Researcher: The target is a fluoroacetyl-CoA-specific thioesterase-like domain-containing protein from Actinomycetota.

Target sequence: MALEPPIPAAADYTVTEDDLATALASGDVEVLATPRVIAWCEAQTMAAVNDYVSDEETTVGMRVRVDHVNPTGLGATVRVSALLTRVDGRRLTFQVSASEINDNAEPLQIAMGQITRVIVFRNRFMERVDIS

Starting minibinder: SRSALEILLYAFAVIANYMNADKETLKELKKYNLGPIKKLLKELKELLKKIKNKNFKIIVEDLIKHVEAIIKRIEAQ

The two are predicted to dock like this:
Amino acid sequence: MALEPPIPAAADYTVTEDDLATALASGDVEVLATPRVIAWCEAQTMAAVNDYVSDEETTVGMRVRVDHVNPTGLGATVRVSALLTRVDGRRLTFQVSASEINDNAEPLQIAMGQITRVIVFRNRFMERVDIS
Amino acid sequence: SRSALEILLYAFAVIANYMNADKETLKELKKYNLGPIKKLLKELKELLKKIKNKNFKIIVEDLIKHVEAIIKRIEAQ
């Protein structure tokens, strides 16, 4: 399979107590935590490209530029998507988005932005973190 | 005609720039940009008819809903 844009991934998440800012100690209000939104976005960037690299390779997060623009409460359904839009050598640029899904209303944009991942060789990357 | 990637990138840019646009910006968009944004919506809907991949369908359906919401807000000015 060629690593050629566009390549999509998407998943729906339901906000649980473990996803709240209070649970992650990132805030004192019971709303979906910004770090959780970022983690869901990164998960979808990984899902988009994980079948396009060899067993000796993986991708690692490099840069996150995500605006968390609306709060979301417990029990809400959040659709998170990632689209590979650009490949520059081993750098992979994704457009990411999170929206609250509603039956009866205009879509509510929760977050949007860009994430960069880098294709690395597993053994060479782990050598950089090993101190001996 | 624009490629699928060009249509998707433009849709993301429209949403990023205009989803939270204030009233003054929406009035300017009504004067100068409504036609191009409506063309984008038509292109997204045509793209959706051609998509077989589930994840692409999910993304394009979401983009359509957001662009429709933006158009509705512009037209209300």

Modeller: All structures and binding effects here come from computation, not measurement.

Researcher: What does L5Y do in the binder's first helix?

Modeller: Predicted affinity is far lower. The binder's L5 rests against the target's P6, in a loop, and T85, in a strand. With tyrosine there, the binder cannot be placed confidently on the target. A large ring with a polar tip may suit this spot poorly, but there are no new contacts to check that against.

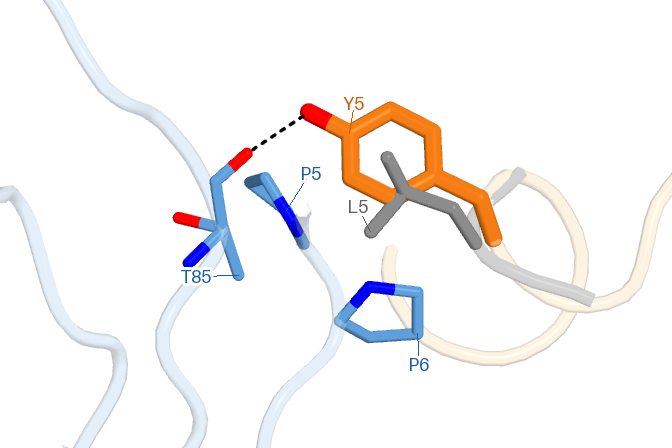
L5Y beside target P5, P6 and T85, with the old side chain gray, the new one orange and target residues blue. Only one of the repeated predictions is pictured each time, with dashes for its possible hydrogen bonds; only those that persist from model to model count as bonds in the text.

Researcher: And I59Y, in the third helix?

Modeller: It is predicted to bind worse. Tyrosine meets the target's P8, S81 and L83, as isoleucine does, but the binder's N55 loses target P8 and A9, and its F56 loses target L83. The ring probably displaces its neighbours, and gains elsewhere, including a salt bridge from binder D62 to target R79, do not compensate.

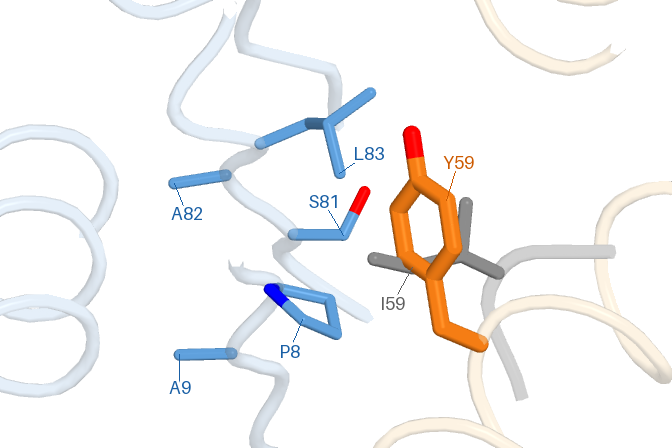
I59Y with target P8, A9, S81, A82 and L83.

Researcher: What about F56V, a turn earlier in that helix?

Modeller: Computed binding goes down sharply. The binder's F56 spans a hydrophobic patch formed by the target's P6, P8 and L83, and the valine mutant has no reliable bound arrangement. Valine is probably too short to cover the patch, and its branching near the backbone is less favorable in a helix.

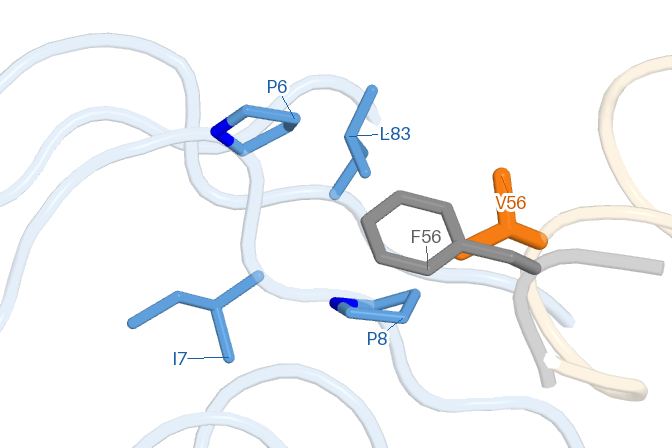
F56V with target P6, I7, P8 and L83.

Researcher: How does L5F fare?

Modeller: Predicted binding is reduced. Phenylalanine keeps the target's P6 and T85 and also reaches P5, but binder L8 loses target P6, and binder H66 loses target P107. Both rings tried here fall short of leucine, which suggests that bulk is a problem and that tyrosine's hydroxyl adds to it.

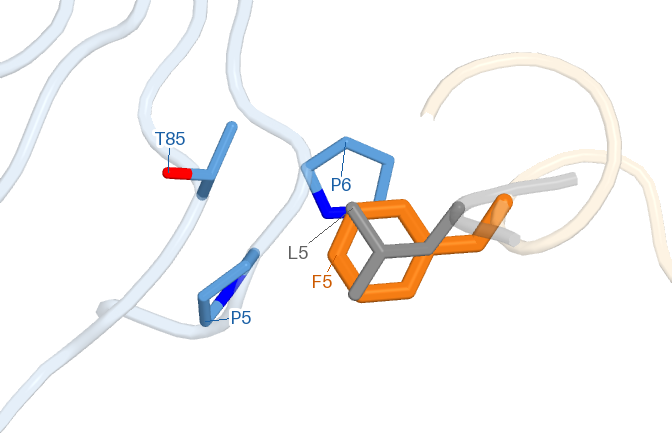
L5F with target P5, P6 and T85.

Researcher: What happens with F12V, N20H and I59L together?

Modeller: This mutant is predicted to bind far worse, and no dependable complex emerges. In the incumbent, the best design so far, F12 in the first helix lies against target L83 and Q95, loop residue N20 grazes target V69, and I59 covers target P8, S81 and L83. Shrinking one hydrophobic side chain while reshaping another could loosen both helices' fit, but no single edit can be blamed.

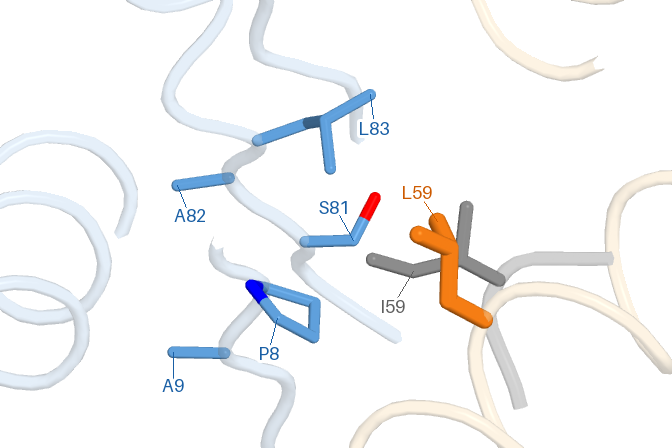
I59L with target P8, A9, S81, A82 and L83.

Researcher: And M19V, in the loop after the first helix?

Modeller: Predicted affinity is higher, so this mutant becomes the incumbent. Methionine only brushes the target's Q109, whereas valine settles against it. Binder I15 also gains target Q109, and binder H66 gains target L108, although binder L8 loses target P6. The compact side chain seems to let this end of the binder sit closer.

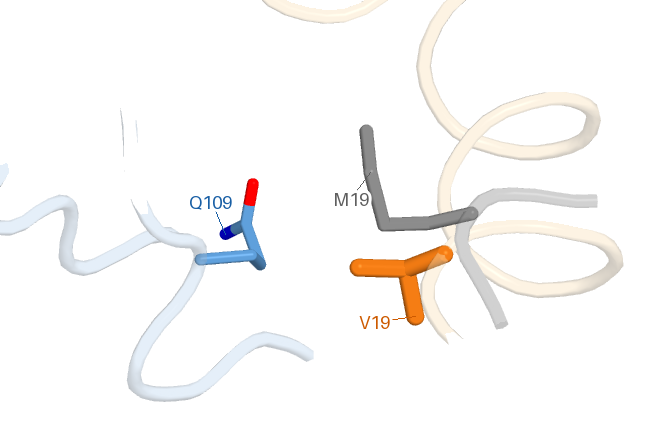
M19V with target Q109.

Researcher: With V19 in place, what do L9R, A16G and I59V do?

Modeller: Together they are predicted to weaken binding. In the first helix, R9 trades leucine's packing against target T85 for a hydrogen bond to its backbone, and G16 retains little of alanine's contact with target M112. The binder's V59 only skims target P8, S81 and A82. Thinner packing and a flexible glycine in a helix are plausible costs, though their effects cannot be separated.

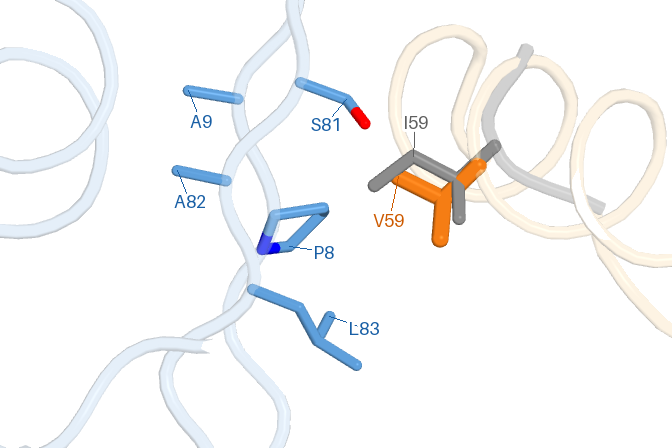
I59V with target P8, A9, S81, A82 and L83.

Researcher: What is the result of F56M?

Modeller: Computed binding goes up, and M56 joins V19 in the incumbent. Methionine touches the same target residues as phenylalanine, P6, P8 and L83, so the contacts do not explain the gain. Perhaps a long, flexible chain follows this surface better than a rigid ring while keeping the reach that valine lacks.

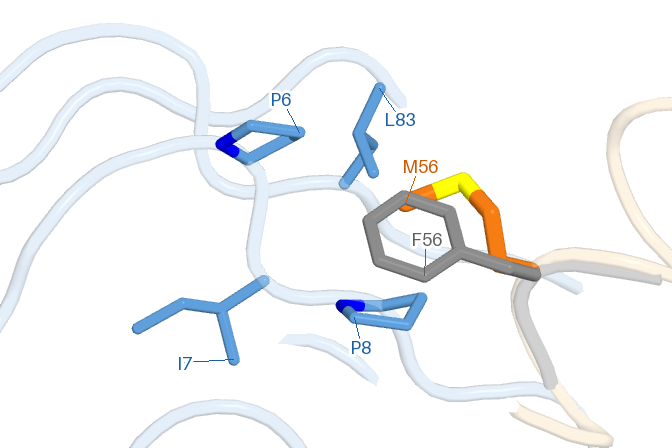
F56M with target P6, I7, P8 and L83.

Researcher: How about L5V, L8E and L9H, all in the first helix?

Modeller: Predicted binding is greatly reduced. Binder position 5 shifts from target T85 to P6, and position 9 leaves T85 for a faint contact with target Q95. The binder's E8 still meets target L83, but brings a charge to a hydrophobic side chain, and its M56 loses target P6. The leucines appear to matter as a group, with their individual shares unknown.

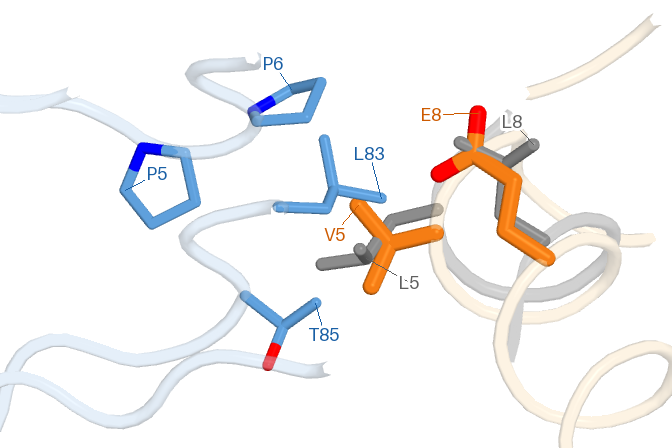
L5V and L8E with target P5, P6, L83 and T85.

Researcher: What does N55L do, near the start of the third helix?

Modeller: It lowers predicted affinity. Asparagine lies against the target's P8 and A9, while leucine keeps only P8. Binder M56 also loses target P6, binder I58 loses target A10, and a salt bridge between binder K72 and target E106 disappears. Losses at both ends suggest that leucine shifts how the whole helix sits.

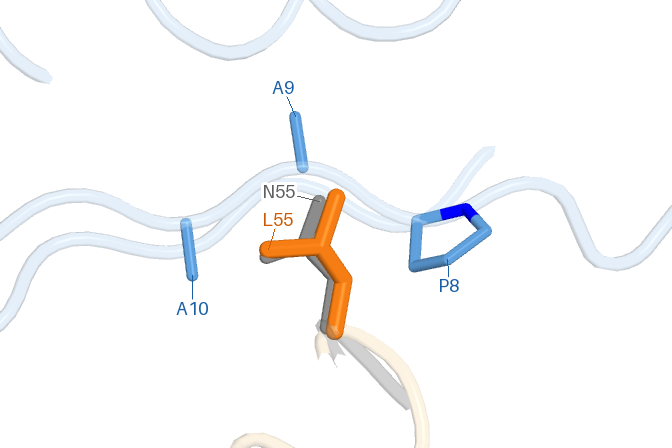
N55L with target P8, A9 and A10.

Researcher: And Y10E and N17K in the first helix, with L29G in the second?

Modeller: Predicted binding is improved, and all three edits are carried forward. None of these positions touches the target consistently, before or after. Yet binder L5 and L8 gain contact with target P6, and binder V19 with target V69. The effect is presumably indirect, perhaps through how the helices sit together, and no one edit can take the credit.

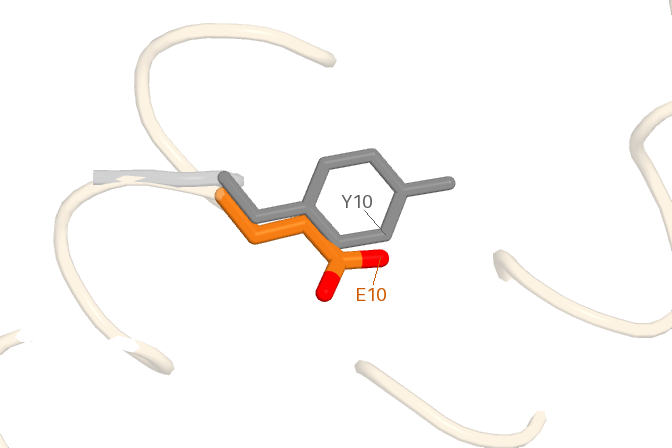
Y10E, with no target residue close enough to be drawn.

Researcher: What about N53V, in the loop before the third helix?

Modeller: Predicted binding is essentially unchanged, so the incumbent keeps N53. Either side chain makes only glancing contact with the target's P8, probably too little for the switch from polar to hydrophobic to matter.

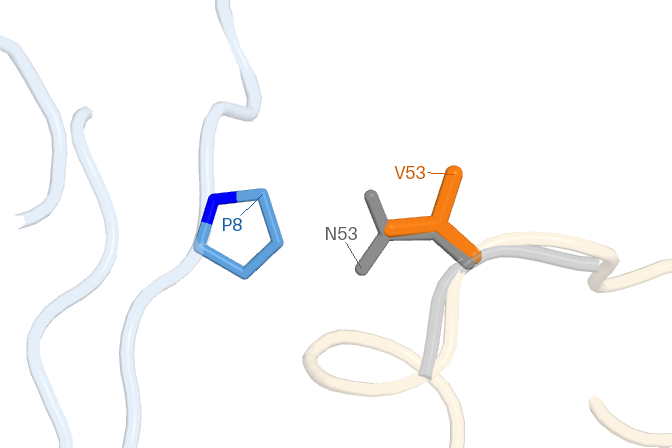
N53V with target P8.

Researcher: How does H66F, in the third helix, compare?

Modeller: It is predicted to bind worse. Histidine hydrogen-bonds to the target's S99 and Q109 while resting against P107, L108 and Q109. Phenylalanine keeps that packing but cannot form those bonds. Hydrogen bonds from binder D62 to target S99 and from binder N20 to target N70 also vanish. The site appears to favor a ring with polar atoms.

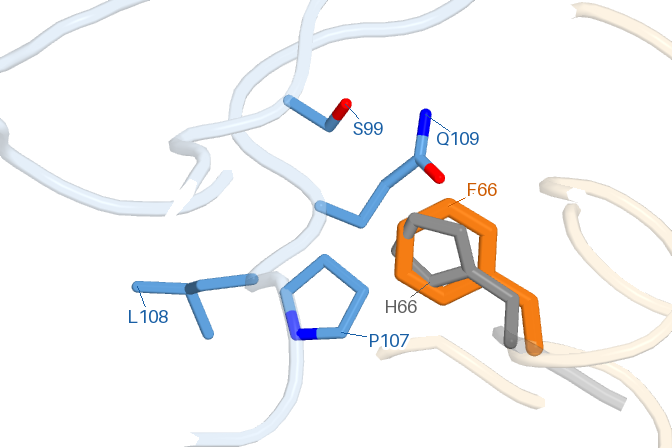
H66F with target S99, P107, L108 and Q109.

Researcher: And K65G, next door?

Modeller: Computed binding stays about level, and the edit is not kept. Lysine leans on the target's P107, which glycine hardly reaches, and binder L8 loses target P6. The lysine's contact therefore seems to contribute little.

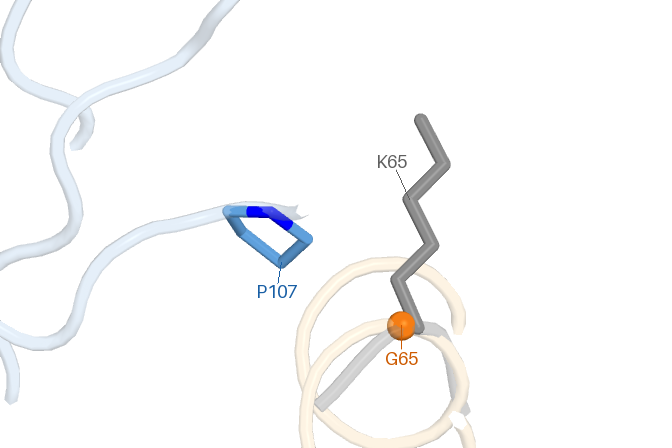
K65G with target P107.

Researcher: What comes of combining A16F, H66Q and A69Y?

Modeller: Computed binding goes down. The binder's F16 and Y69 meet target M112 and E106 respectively, just as the alanines do. Its Q66 keeps the hydrogen bond to target Q109 but loses the one to S99, along with histidine's packing. Binder V19 and N20 both lose target V69. The larger rings may hold this end away, or the missing histidine may be responsible.

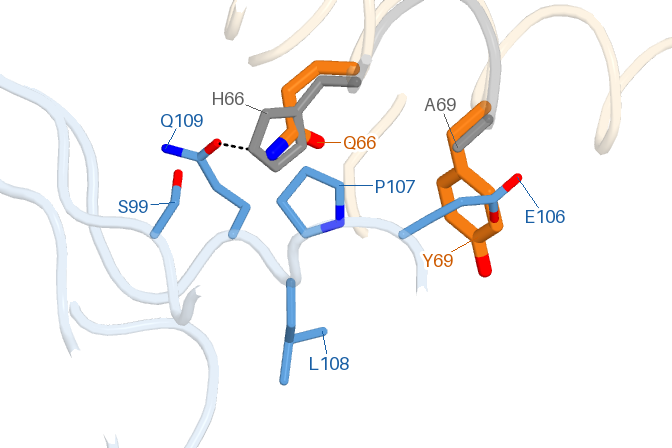
H66Q and A69Y with target S99, E106, P107, L108 and Q109.

Researcher: What does S1D do at the binder's N-terminus?

Modeller: Predicted affinity is about the same, and S1 stays. Neither serine nor aspartate has a lasting contact with the target, so the added charge has no evident partner there.

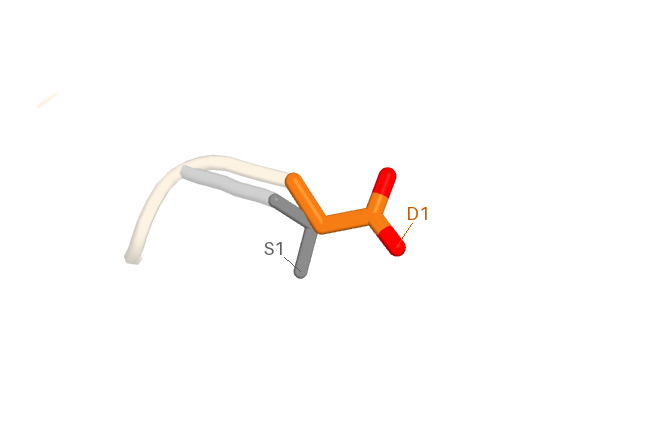
S1D, with no target residue close enough to be drawn.

Researcher: How do L9T, N20L and N55Q fare together?

Modeller: They are predicted to weaken binding. The binder's T9 gives up leucine's contact with target T85. Its L20 touches target V69 but lacks asparagine's hydrogen bonds to the V69 backbone and to N70. Its Q55 keeps target P8 and A9 and adds a hydrogen bond to the A10 backbone. The losses plausibly outweigh that gain, though none of these edits is tested alone.

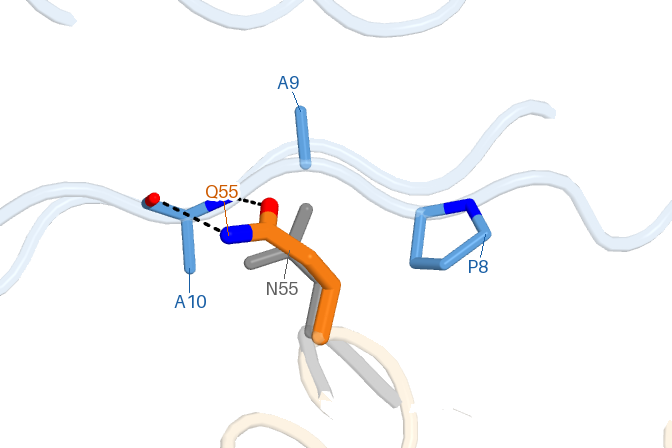
N55Q with target P8, A9 and A10.

Researcher: And N55D?

Modeller: Predicted binding is about unchanged, so the incumbent stands. Aspartate preserves asparagine's contacts with the target's P8 and A9 and also touches A10. Set beside the leucine mutant, this suggests that a small polar side chain suits the position, charged or not.

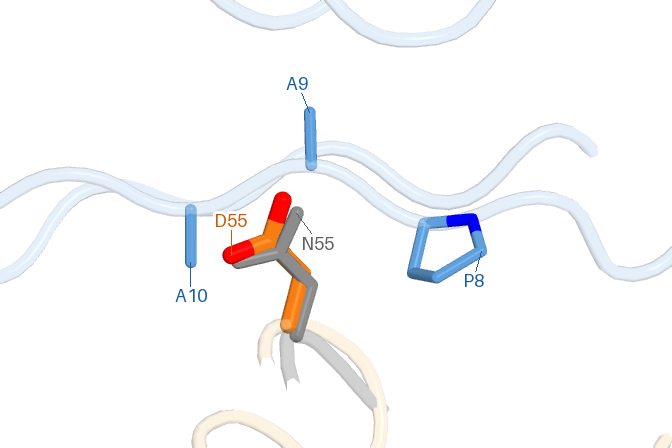
N55D with target P8, A9 and A10.

Researcher: Which design is best overall?

Modeller: The one carrying Y10E, N17K, M19V, L29G and F56M. It is predicted to bind far better than the start, and its interface is modelled with confidence.

Its sequence: SRSALEILLEAFAVIAKYVNADKETLKEGKKYNLGPIKKLLKELKELLKKIKNKNMKIIVEDLIKHVEAIIKRIEAQ

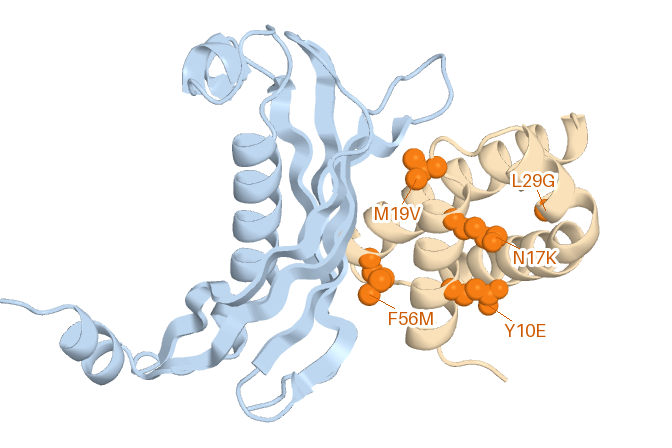
The whole final complex, with the target pale blue, the binder pale orange and side chains that differ from the start as orange spheres.

Researcher: What does this target want from a binder?

Modeller: The predictions favor hydrophobic cover over the target's P6, P8, S81, L83 and T85, supplied by leucines at binder positions 5, 8 and 9, methionine at 56 and isoleucine at 59. Alongside these, binder F12 rests on target Q95, binder I58 on target A10 and R79, and a small polar residue at 55 on target P8 and A9.

At the other end, they favor compact side chains and hydrogen bonds. The binder's I15, A16 and V19 together cover the target's Q109, M112 and V69. Binder N20 bonds to target N70 and the V69 backbone, binder D62 to target S99, and binder H66 to target S99 and Q109. Away from the interface, the binder's E10, K17 and G29 are favored as a set, while positions 1, 53 and 65 tolerate the edits tried.

The predictions argue against aromatic rings at binder position 5, leucine at 55, valine at 56, tyrosine at 59 and phenylalanine at 66, and against replacing the leucines at 5, 8 and 9 together with smaller or polar residues.